Scientist: The target is a bacterial fructose-1,6-bisphosphatase/inositol-1-monophosphatase.

Target sequence: MMPPVSAEQAQLIRTLLRQVGQQAKRMATQPFDVSAKGPEDFVTSVDRALDRQLSTQFRTWFPDDGLITEENAQSVQAFRQSHVRLWLIDPIDGTEDFMRGRPNYAVMVGLLQNNQPIAGWVYSPVRDQLYWGGPHWGLFQTTGPSPVQPLLAQPPPPPSSDFCPIMIGERDRKNYGTVLKRQIPAAQFQGLGSFGLKVMEVIQGRAGLYLYLNGRVKLWDTTGPLALARAAGLVCCDLEGKALQFTADQLNLETLAHQQAILVAWPHYFEALQQPIQAAVSAA

Starting minibinder: MVEEIYELYDEIEEHIDDDHPDLEEKFYDLYFKFMELYHENGGITEEEAKKFYQEFQEILKELLK

Backbone model:
């Protein structure tokens, strides 16, 4: 199995992501425009600037591949075209954290091939930390100027009455937190802004499971982080344990939002928690 | 001042429910105006911050009725 990009392309991508992410961090200290795309859904001029830079460069490097980016609504049409390889870009995942000066936002890139996530990049500008890899490729990381290192996926201790860390976003916690806590009294809910950074918490073993229920996450949010999760050996499925599908019938084709609920979990957390989670969600 | 607004916002968000749709709209509109002013101008004056804080406090007071 060949890597999804050449070694030279991988180096160019890492350099670009660090460059644009550090640019976003610098731009956060200067005035920028804010727009609302809907309730609690903001976009800034920084998001748009990064989107343009990333789009331009990926079109140059991969002119035969499809390209979809969050801030280019017309790019969604590329999903319906006959592209074997499709790049998905979220210039700033976690825009609320970005606007508040909080650290948990990320620049994210994913590669979908034949409707499967095969590669991902998650870059945290505040931590200057980049994670990347994919199934059949490996898992890698770098912090600042440090040499590339393997990313070691580390399972947490099994869930117990005193220890059950679960990643969950603020909206899902508001909507489901009480019923989840009733079914899993030991649950210790943890939240971050970025979808991708929450997945990285599970991969690195700081949480056992990430639960996403609200139906708003898009293909550009999921492709990269889920390629990394699959490479780490995590279960990536819906509430029934069916593998997540990246096909037209499981996506809203106007928005590319996923129609399946999403569990990203170490196998021992999935085995212990799937049934009580289903019970909690059904009762809600 | 700005951090206090964020803390108050987070407190109000915990109380927002479907029973107050007009208040919910006012809350998110107010937050958008605050974020727009703060970031587009590179900050807000102390007087502006107090006005936003007071308006958020009024929303919380109505929610707790």
């Amino acid at each position: 199995m060949m890597p999804p990009v050449s070694a030279e392309q991988a180096q160019l991508i890492r350099t670009l992501l660090r460059q644009v992410g550090q640019q976003a961090k610098r731009m956060a200290t200067q005035p920028f425009d804010v727009s609302a795309k809907g309730p609690e859904d903001f976009v800034t001029s920084v998001d748009r600037a990064l989107d343009r830079q990333l789009s331009t460069q990926f079109r140059t490097w991969f002119p035969d591949d499809g390209l979809i980016t969050e801030e280019n609504a017309q790019s969604v049409q590329a999903f319906r075209q006959s592209h074997v390889r499709l790049w998905l870009i979220d210039p700033i995942d976690g825009t609320e954290d970005f606007m508040r000066g909080r650290p948990n936002y990320a620049v994210m890139v994913g590669l979908l091939q034949n409707n499967q996530p095969i590669a991902g990049w998650v870059y945290s500008p505040v931590r200057d930390q980049l994670y990347w890899g994919g199934p059949h490729w490996g898992l890698f990381q770098t912090t600042g100027p440090s040499p590339v290192q393997p990313l070691l996926a580390q399972p947490p201790p099994p869930p117990s009455s005193d220890f059950c860390p679960i990643m969950i976003g603020e909206r899902d916690r508001k909507n489901y937190g009480t019923v989840l806590k009733r079914q899993i009294p030991a649950a210790q809910f943890q939240g971050l802004g970025s979808f991708g950074l929450k997945v990285m918490e599970v991969i690195q073993g700081r949480a056992g499971l990430y639960l996403y229920l609200n139906g708003r996450v898009k293909l550009w949010d999921t492709t990269g982080p889920l390629a990394l999760a699959r490479a780490a050996g995590l279960v990536c499925c819906d509430l029934e344990g069916k593998a997540l599908q990246f096909t037209a019938d499981q996506l809203n084709l106007e928005t590319l939002a996923h129609q399946q609920a999403i569990l990203v979990a170490w196998p021992h957390y999935f085995e212990a928690l799937q049934q009580p989670i289903q019970a909690a969600v059904s009762a809600a | 001042m700005v951090e206090e607004i964020y803390e108050l916002y987070d407190e109000i968000e915990e109380h927002i429910d479907d029973d107050h749709p007009d208040l919910e709209e006012k809350f998110y509109d107010l937050y958008f105006k605050f974020m727009e002013l703060y970031h587009e101008n590179g900050g807000i004056t102390e007087e502006e911050a107090k006005k936003f804080y007071q308006e958020f406090q009024e929303i919380l007071k109505e929610l707790l009725k």

Colleague: Every structure and every effect on binding here is a computed prediction, not a measurement.

Scientist: What does Asn41Lys do in the binder's loop after helix 2?

Colleague: Predicted affinity rises, and this variant becomes the incumbent. Asparagine only grazes target Pro31, whereas the longer lysine rests against it. Next door, binder Glu40 loses its contact with target Asp33, so relief of repulsion between two acids may also contribute.

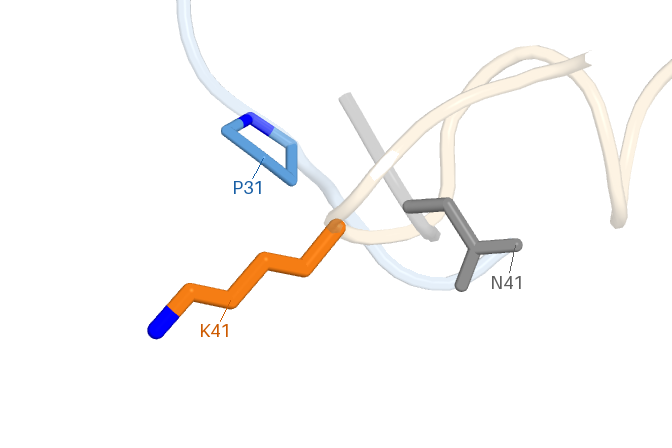
Asn41Lys beside target Pro31, with the old side chain gray, the new one orange and the target blue. In every panel, a dashed line is a polar contact in that particular model; the text counts only contacts that most of the models share.

Scientist: And Glu36Leu, in helix 2?

Colleague: Predicted affinity falls sharply. The glutamate makes only glancing contact with target Val34, and the variant cannot be placed reliably, so contacts don't explain the loss. The position may prefer a polar side chain.

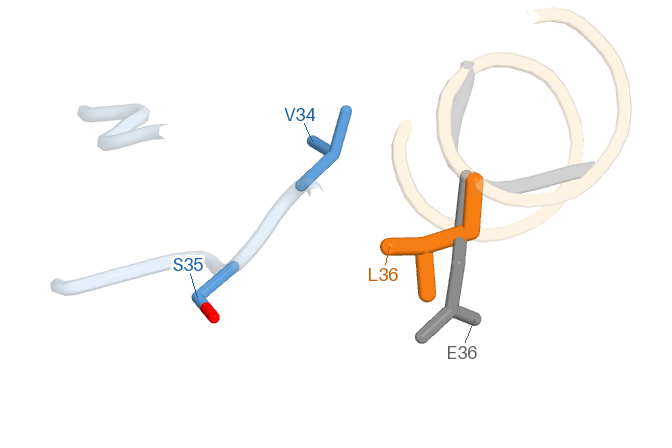
Glu36Leu overlaid on the earlier pose, near target Val34 and Ser35.

Scientist: What about Glu3Met + Asp10Thr + Glu13Lys + His39Arg?

Colleague: That is predicted to weaken binding greatly, leaving no dependable pose. In the incumbent, Asp10 forms a salt bridge with target Arg100, while His39 nestles among target Phe32, Val34 and Met99. Glu3 has no stable contact, and Glu13 lies near the like-charged target Glu40. Losing Asp10 or His39 could be costly, but no substitution is isolated.

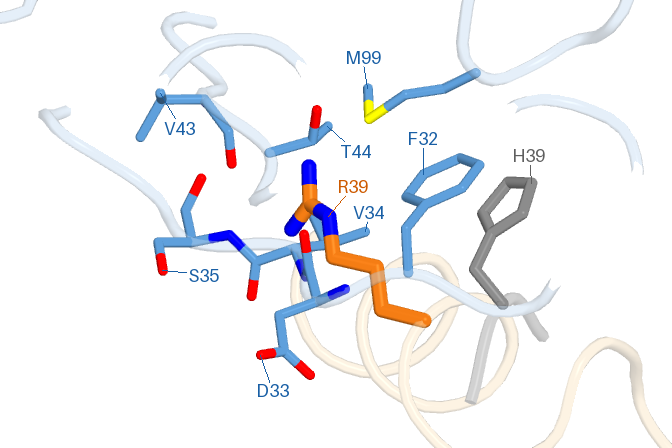
His39Arg overlaid on the earlier pose, with target residues including Phe32, Val34 and Met99.

Scientist: How does Tyr28Phe fare in helix 2?

Colleague: Predicted affinity is about the same, so tyrosine stays. Removing the hydroxyl removes a hydrogen bond to target Glu40, but the ring still lies against that residue. The bond apparently adds little.

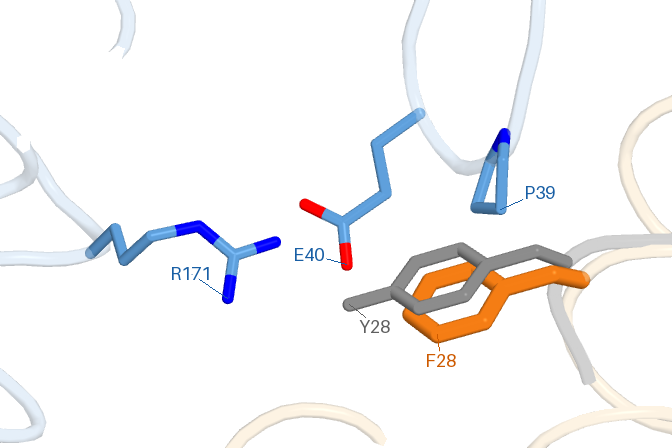
Tyr28Phe with target Pro39, Glu40 and Arg171.

Scientist: What happens with Ile16Tyr + Met35Thr + Glu36Val + His39Trp?

Colleague: Predicted affinity is far lower, and the binder's placement becomes uncertain. The incumbent's loop residue Ile16 hydrogen-bonds through its backbone to target Lys174, Met35 leans on target Met99, and His39 hydrogen-bonds to that methionine's backbone. Tryptophan may be too bulky, and the beta-branched threonine and valine generally suit helices poorly, though their effects can't be separated.

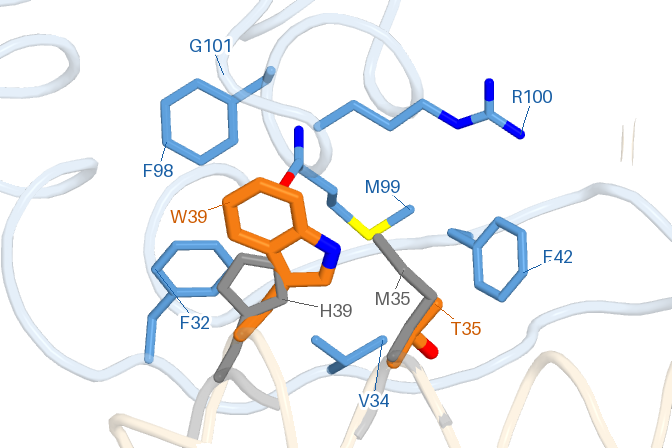
His39Trp and Met35Thr superimposed on the earlier pose, near target Phe32, Val34, Phe42 and Met99.

Scientist: And Glu40Ser, in the binder's loop?

Colleague: It is predicted to strengthen binding and joins Lys41 in the incumbent. Both side chains merely brush target Pro31 and Phe32, so the contacts offer no clear reason. Less negative charge near target Asp33 might help, although that close contact had already gone with Asn41Lys.

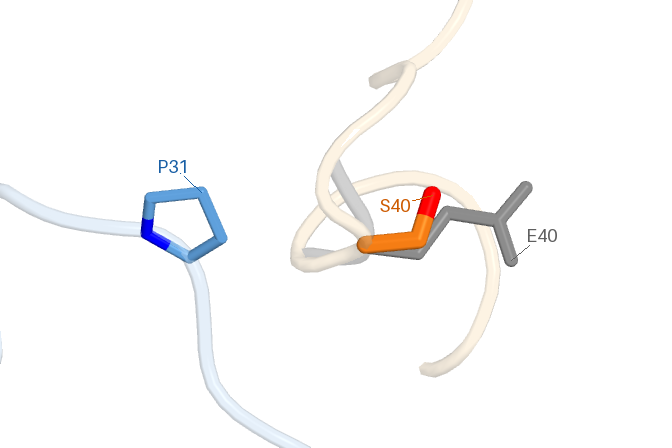
Binder Glu40Ser beside target Pro31.

Scientist: What does Met35Phe do in helix 2?

Colleague: Predicted affinity falls steeply. Methionine sits against target Met99, and with phenylalanine no trustworthy pose emerges. A flexible chain may fit where a rigid ring cannot.

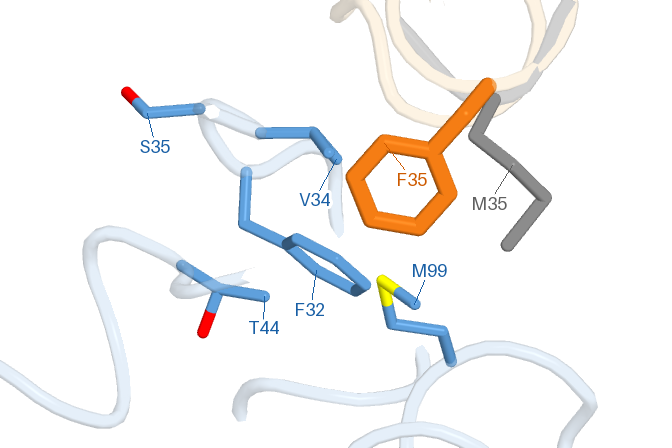
Met35Phe overlaid on the earlier pose, near target Phe32, Val34 and Met99.

Scientist: How about Tyr6Trp + Glu14Leu + Glu36Met + His39Tyr?

Colleague: Predicted affinity is much lower, with no reliable arrangement of the complex. In the incumbent, Tyr6 rests on target Arg100, while Glu14 and Glu36 only skim the target. Replacing His39 again disturbs a well-connected residue, but position 36 also turns hydrophobic, as in Glu36Leu. Either could account for the result.

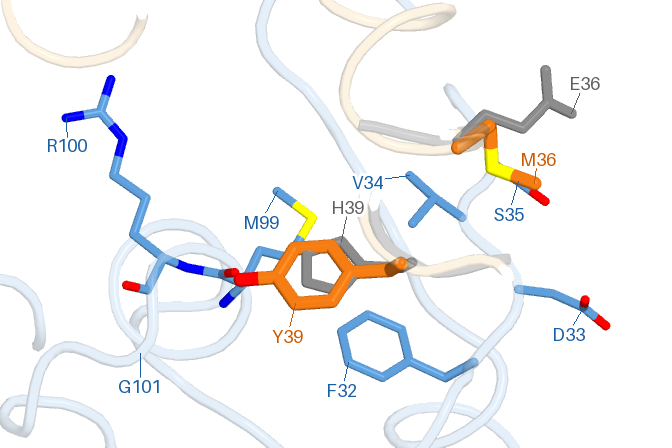
His39Tyr and Glu36Met superimposed on the earlier pose, near target Phe32, Val34 and Met99.

Scientist: What about Glu13Lys alone, in helix 1?

Colleague: Predicted affinity is higher, and the lysine is carried forward. Glutamate faces two target acids, Glu40 and Glu170. Lysine forms salt bridges with both and keeps the backbone hydrogen bond to target Lys174. Binder Glu14 also gains a salt bridge with target Arg173. Turning repulsion into attraction probably explains the gain, which went unseen when this substitution came in a group.

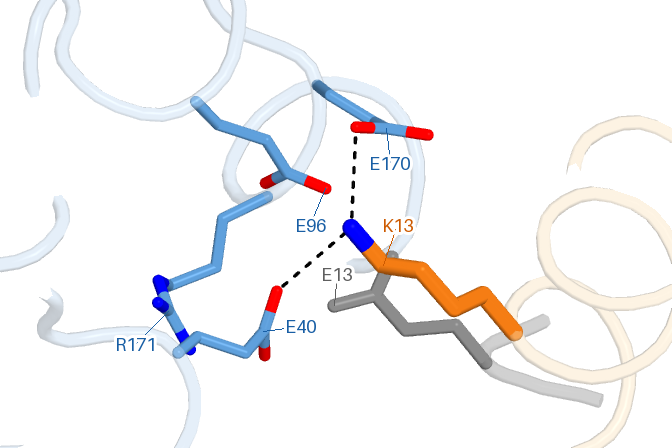
Glu13Lys with target Glu40, Glu96, Glu170 and Arg171.

Scientist: And Met35Phe on this incumbent?

Colleague: Again it is predicted to weaken binding severely. Methionine's contact with target Met99 gives way to an unresolved pose. The repeat suggests a local problem of fit that the new salt bridges cannot offset.

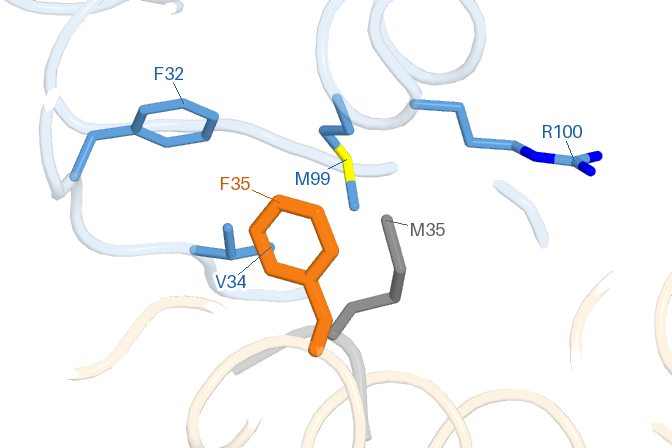
Met35Phe with target Phe32, Val34, Met99 and Arg100.

Scientist: What does Tyr6Phe do in helix 1?

Colleague: Predicted affinity hardly changes, and the incumbent stands. Either ring lies against target Arg100, so the hydroxyl seems dispensable. Binder Tyr31 picks up contact with target Glu96 without evident benefit.

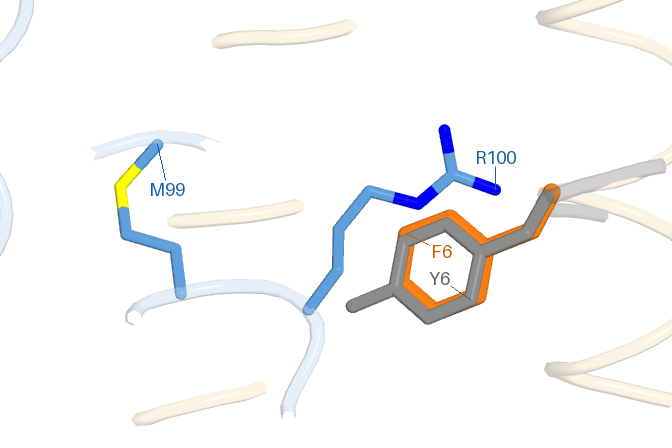
Tyr6Phe beside target Met99 and Arg100.

Scientist: And Tyr6Phe + Ile16Val + Phe32Leu + Glu36Gln?

Colleague: Predicted affinity rises, and all four enter the incumbent. Phe6 still meets target Arg100, Val16 keeps the backbone bond to target Lys174, and Leu32 covers target Val34, Ser35, Ala36 and Phe42 as phenylalanine does. Gln36 now settles against target Val34 and hydrogen-bonds to its backbone, while binder His39 loses its packing against target Met99. Glutamine can donate a hydrogen bond where glutamate cannot, which makes it a plausible contributor, but no variant tests it alone.

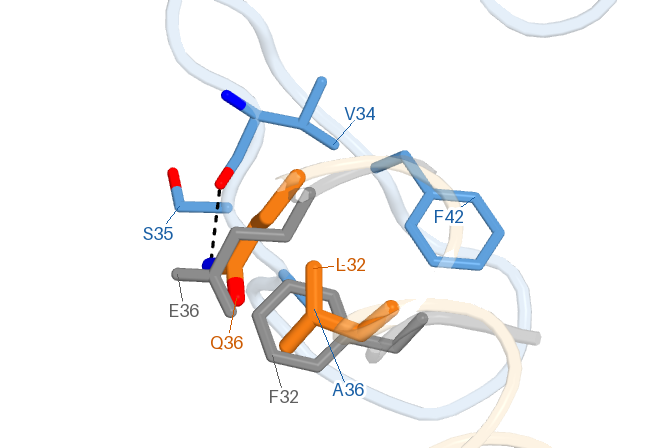
Binder Phe32Leu and Glu36Gln with target Val34, Ser35, Ala36 and Phe42.

Scientist: How does Tyr28Phe fare in this setting?

Colleague: Predicted affinity stays level, and tyrosine is retained. Phenylalanine gives up both the contact with target Pro39 and the hydrogen bond to target Glu40. Its remaining packing against that glutamate seems sufficient.

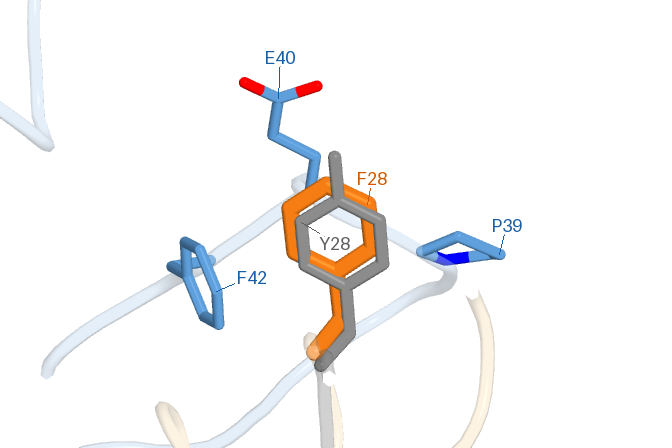
Tyr28Phe with target Pro39, Glu40 and Phe42.

Scientist: What about Glu4Lys + Phe6Tyr + Tyr28Phe + Lys41Asn?

Colleague: Predicted affinity is essentially unchanged, so none is kept. Position 4, in helix 1, has no lasting contact either way, and the two rings still meet target Arg100 and Glu40. Binder Glu14 loses its salt bridge with target Arg173. Asparagine now reaches target Pro31 as lysine does, so lysine's earlier advantage may depend on context, or be masked here.

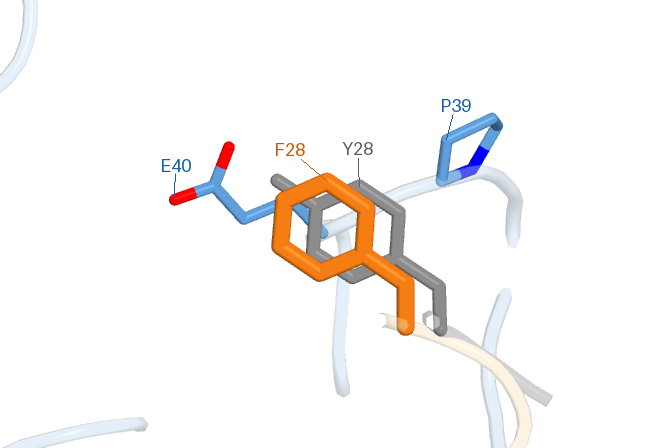
Tyr28Phe beside target Pro39 and Glu40.

Scientist: And Lys41Ile?

Colleague: It leaves predicted affinity about where it is, and lysine stays. Isoleucine also rests against target Pro31, suggesting that this loop contact needs no positive charge.

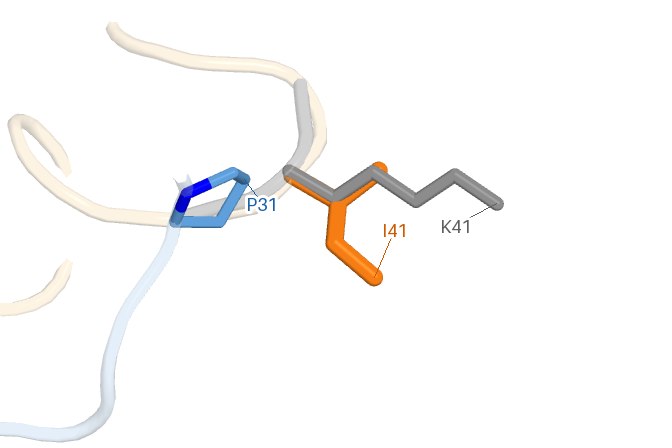
Lys41Ile beside target Pro31.

Scientist: What does Thr45Ser do, further along the loop?

Colleague: Predicted affinity holds steady, and the incumbent is unchanged. Neither small polar residue engages the target consistently, so the lost methyl group probably matters little.

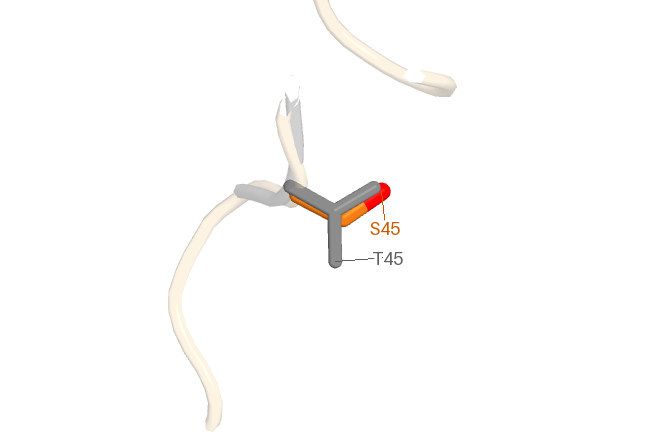
Thr45Ser, with no target residue close enough to draw.

Scientist: And Leu8Ile, in helix 1?

Colleague: There is no appreciable shift in predicted affinity, and leucine remains. Neither isomer makes a persistent target contact, and the binder appears to tolerate both.

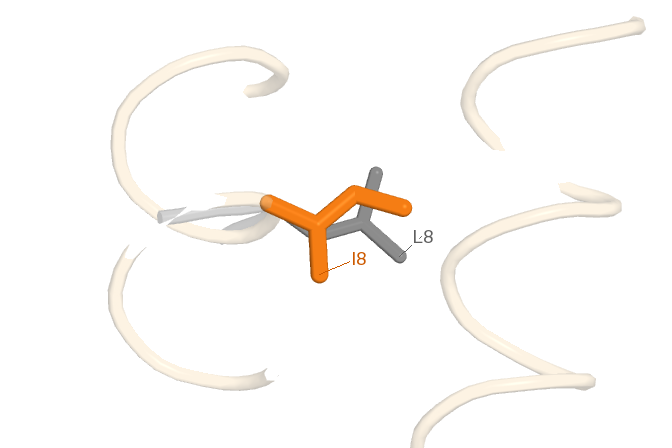
Leu8Ile, with no target residue near enough to show.

Scientist: Which design comes out best overall?

Colleague: The one carrying Tyr6Phe + Glu13Lys + Ile16Val + Phe32Leu + Glu36Gln + Glu40Ser + Asn41Lys. Its predicted affinity is far higher than the starting design's, and its interface is modelled with confidence.

Final sequence: MVEEIFELYDEIKEHVDDDHPDLEEKFYDLYLKFMQLYHSKGGITEEEAKKFYQEFQEILKELLK

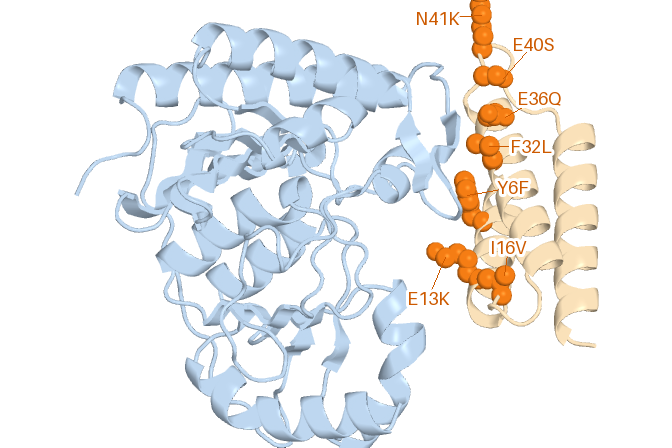
The final complex, with the target pale blue, the binder pale orange and side chains that differ from the start as orange spheres.

Scientist: So what does this target want from a binder?

Colleague: Along helix 1, the predictions favor complementary charges: lysine at 13 for target Glu40 and Glu170, and an acid at 10 for target Arg100, which also accepts tyrosine or phenylalanine at 6. The bridge from binder Glu14 to target Arg173 looks less essential, and position 16 reaches target Lys174 through its backbone with either isoleucine or valine.

Along helix 2, they favor an aromatic ring at 28 against target Glu40, with Tyr31 and a hydrophobic residue at 32 covering the target's strands around Phe42. Flexible Met35, polar Gln36 and His39 gather around target Val34, adding packing and hydrogen bonds to the target's backbone. In the following loop, serine is preferred to glutamate at 40, while 41 accepts varied side chains against target Pro31.

The predictions argue against an acid at 13, phenylalanine at 35 and leucine at 36. Larger replacements for His39 also look risky, although they appear only alongside other substitutions.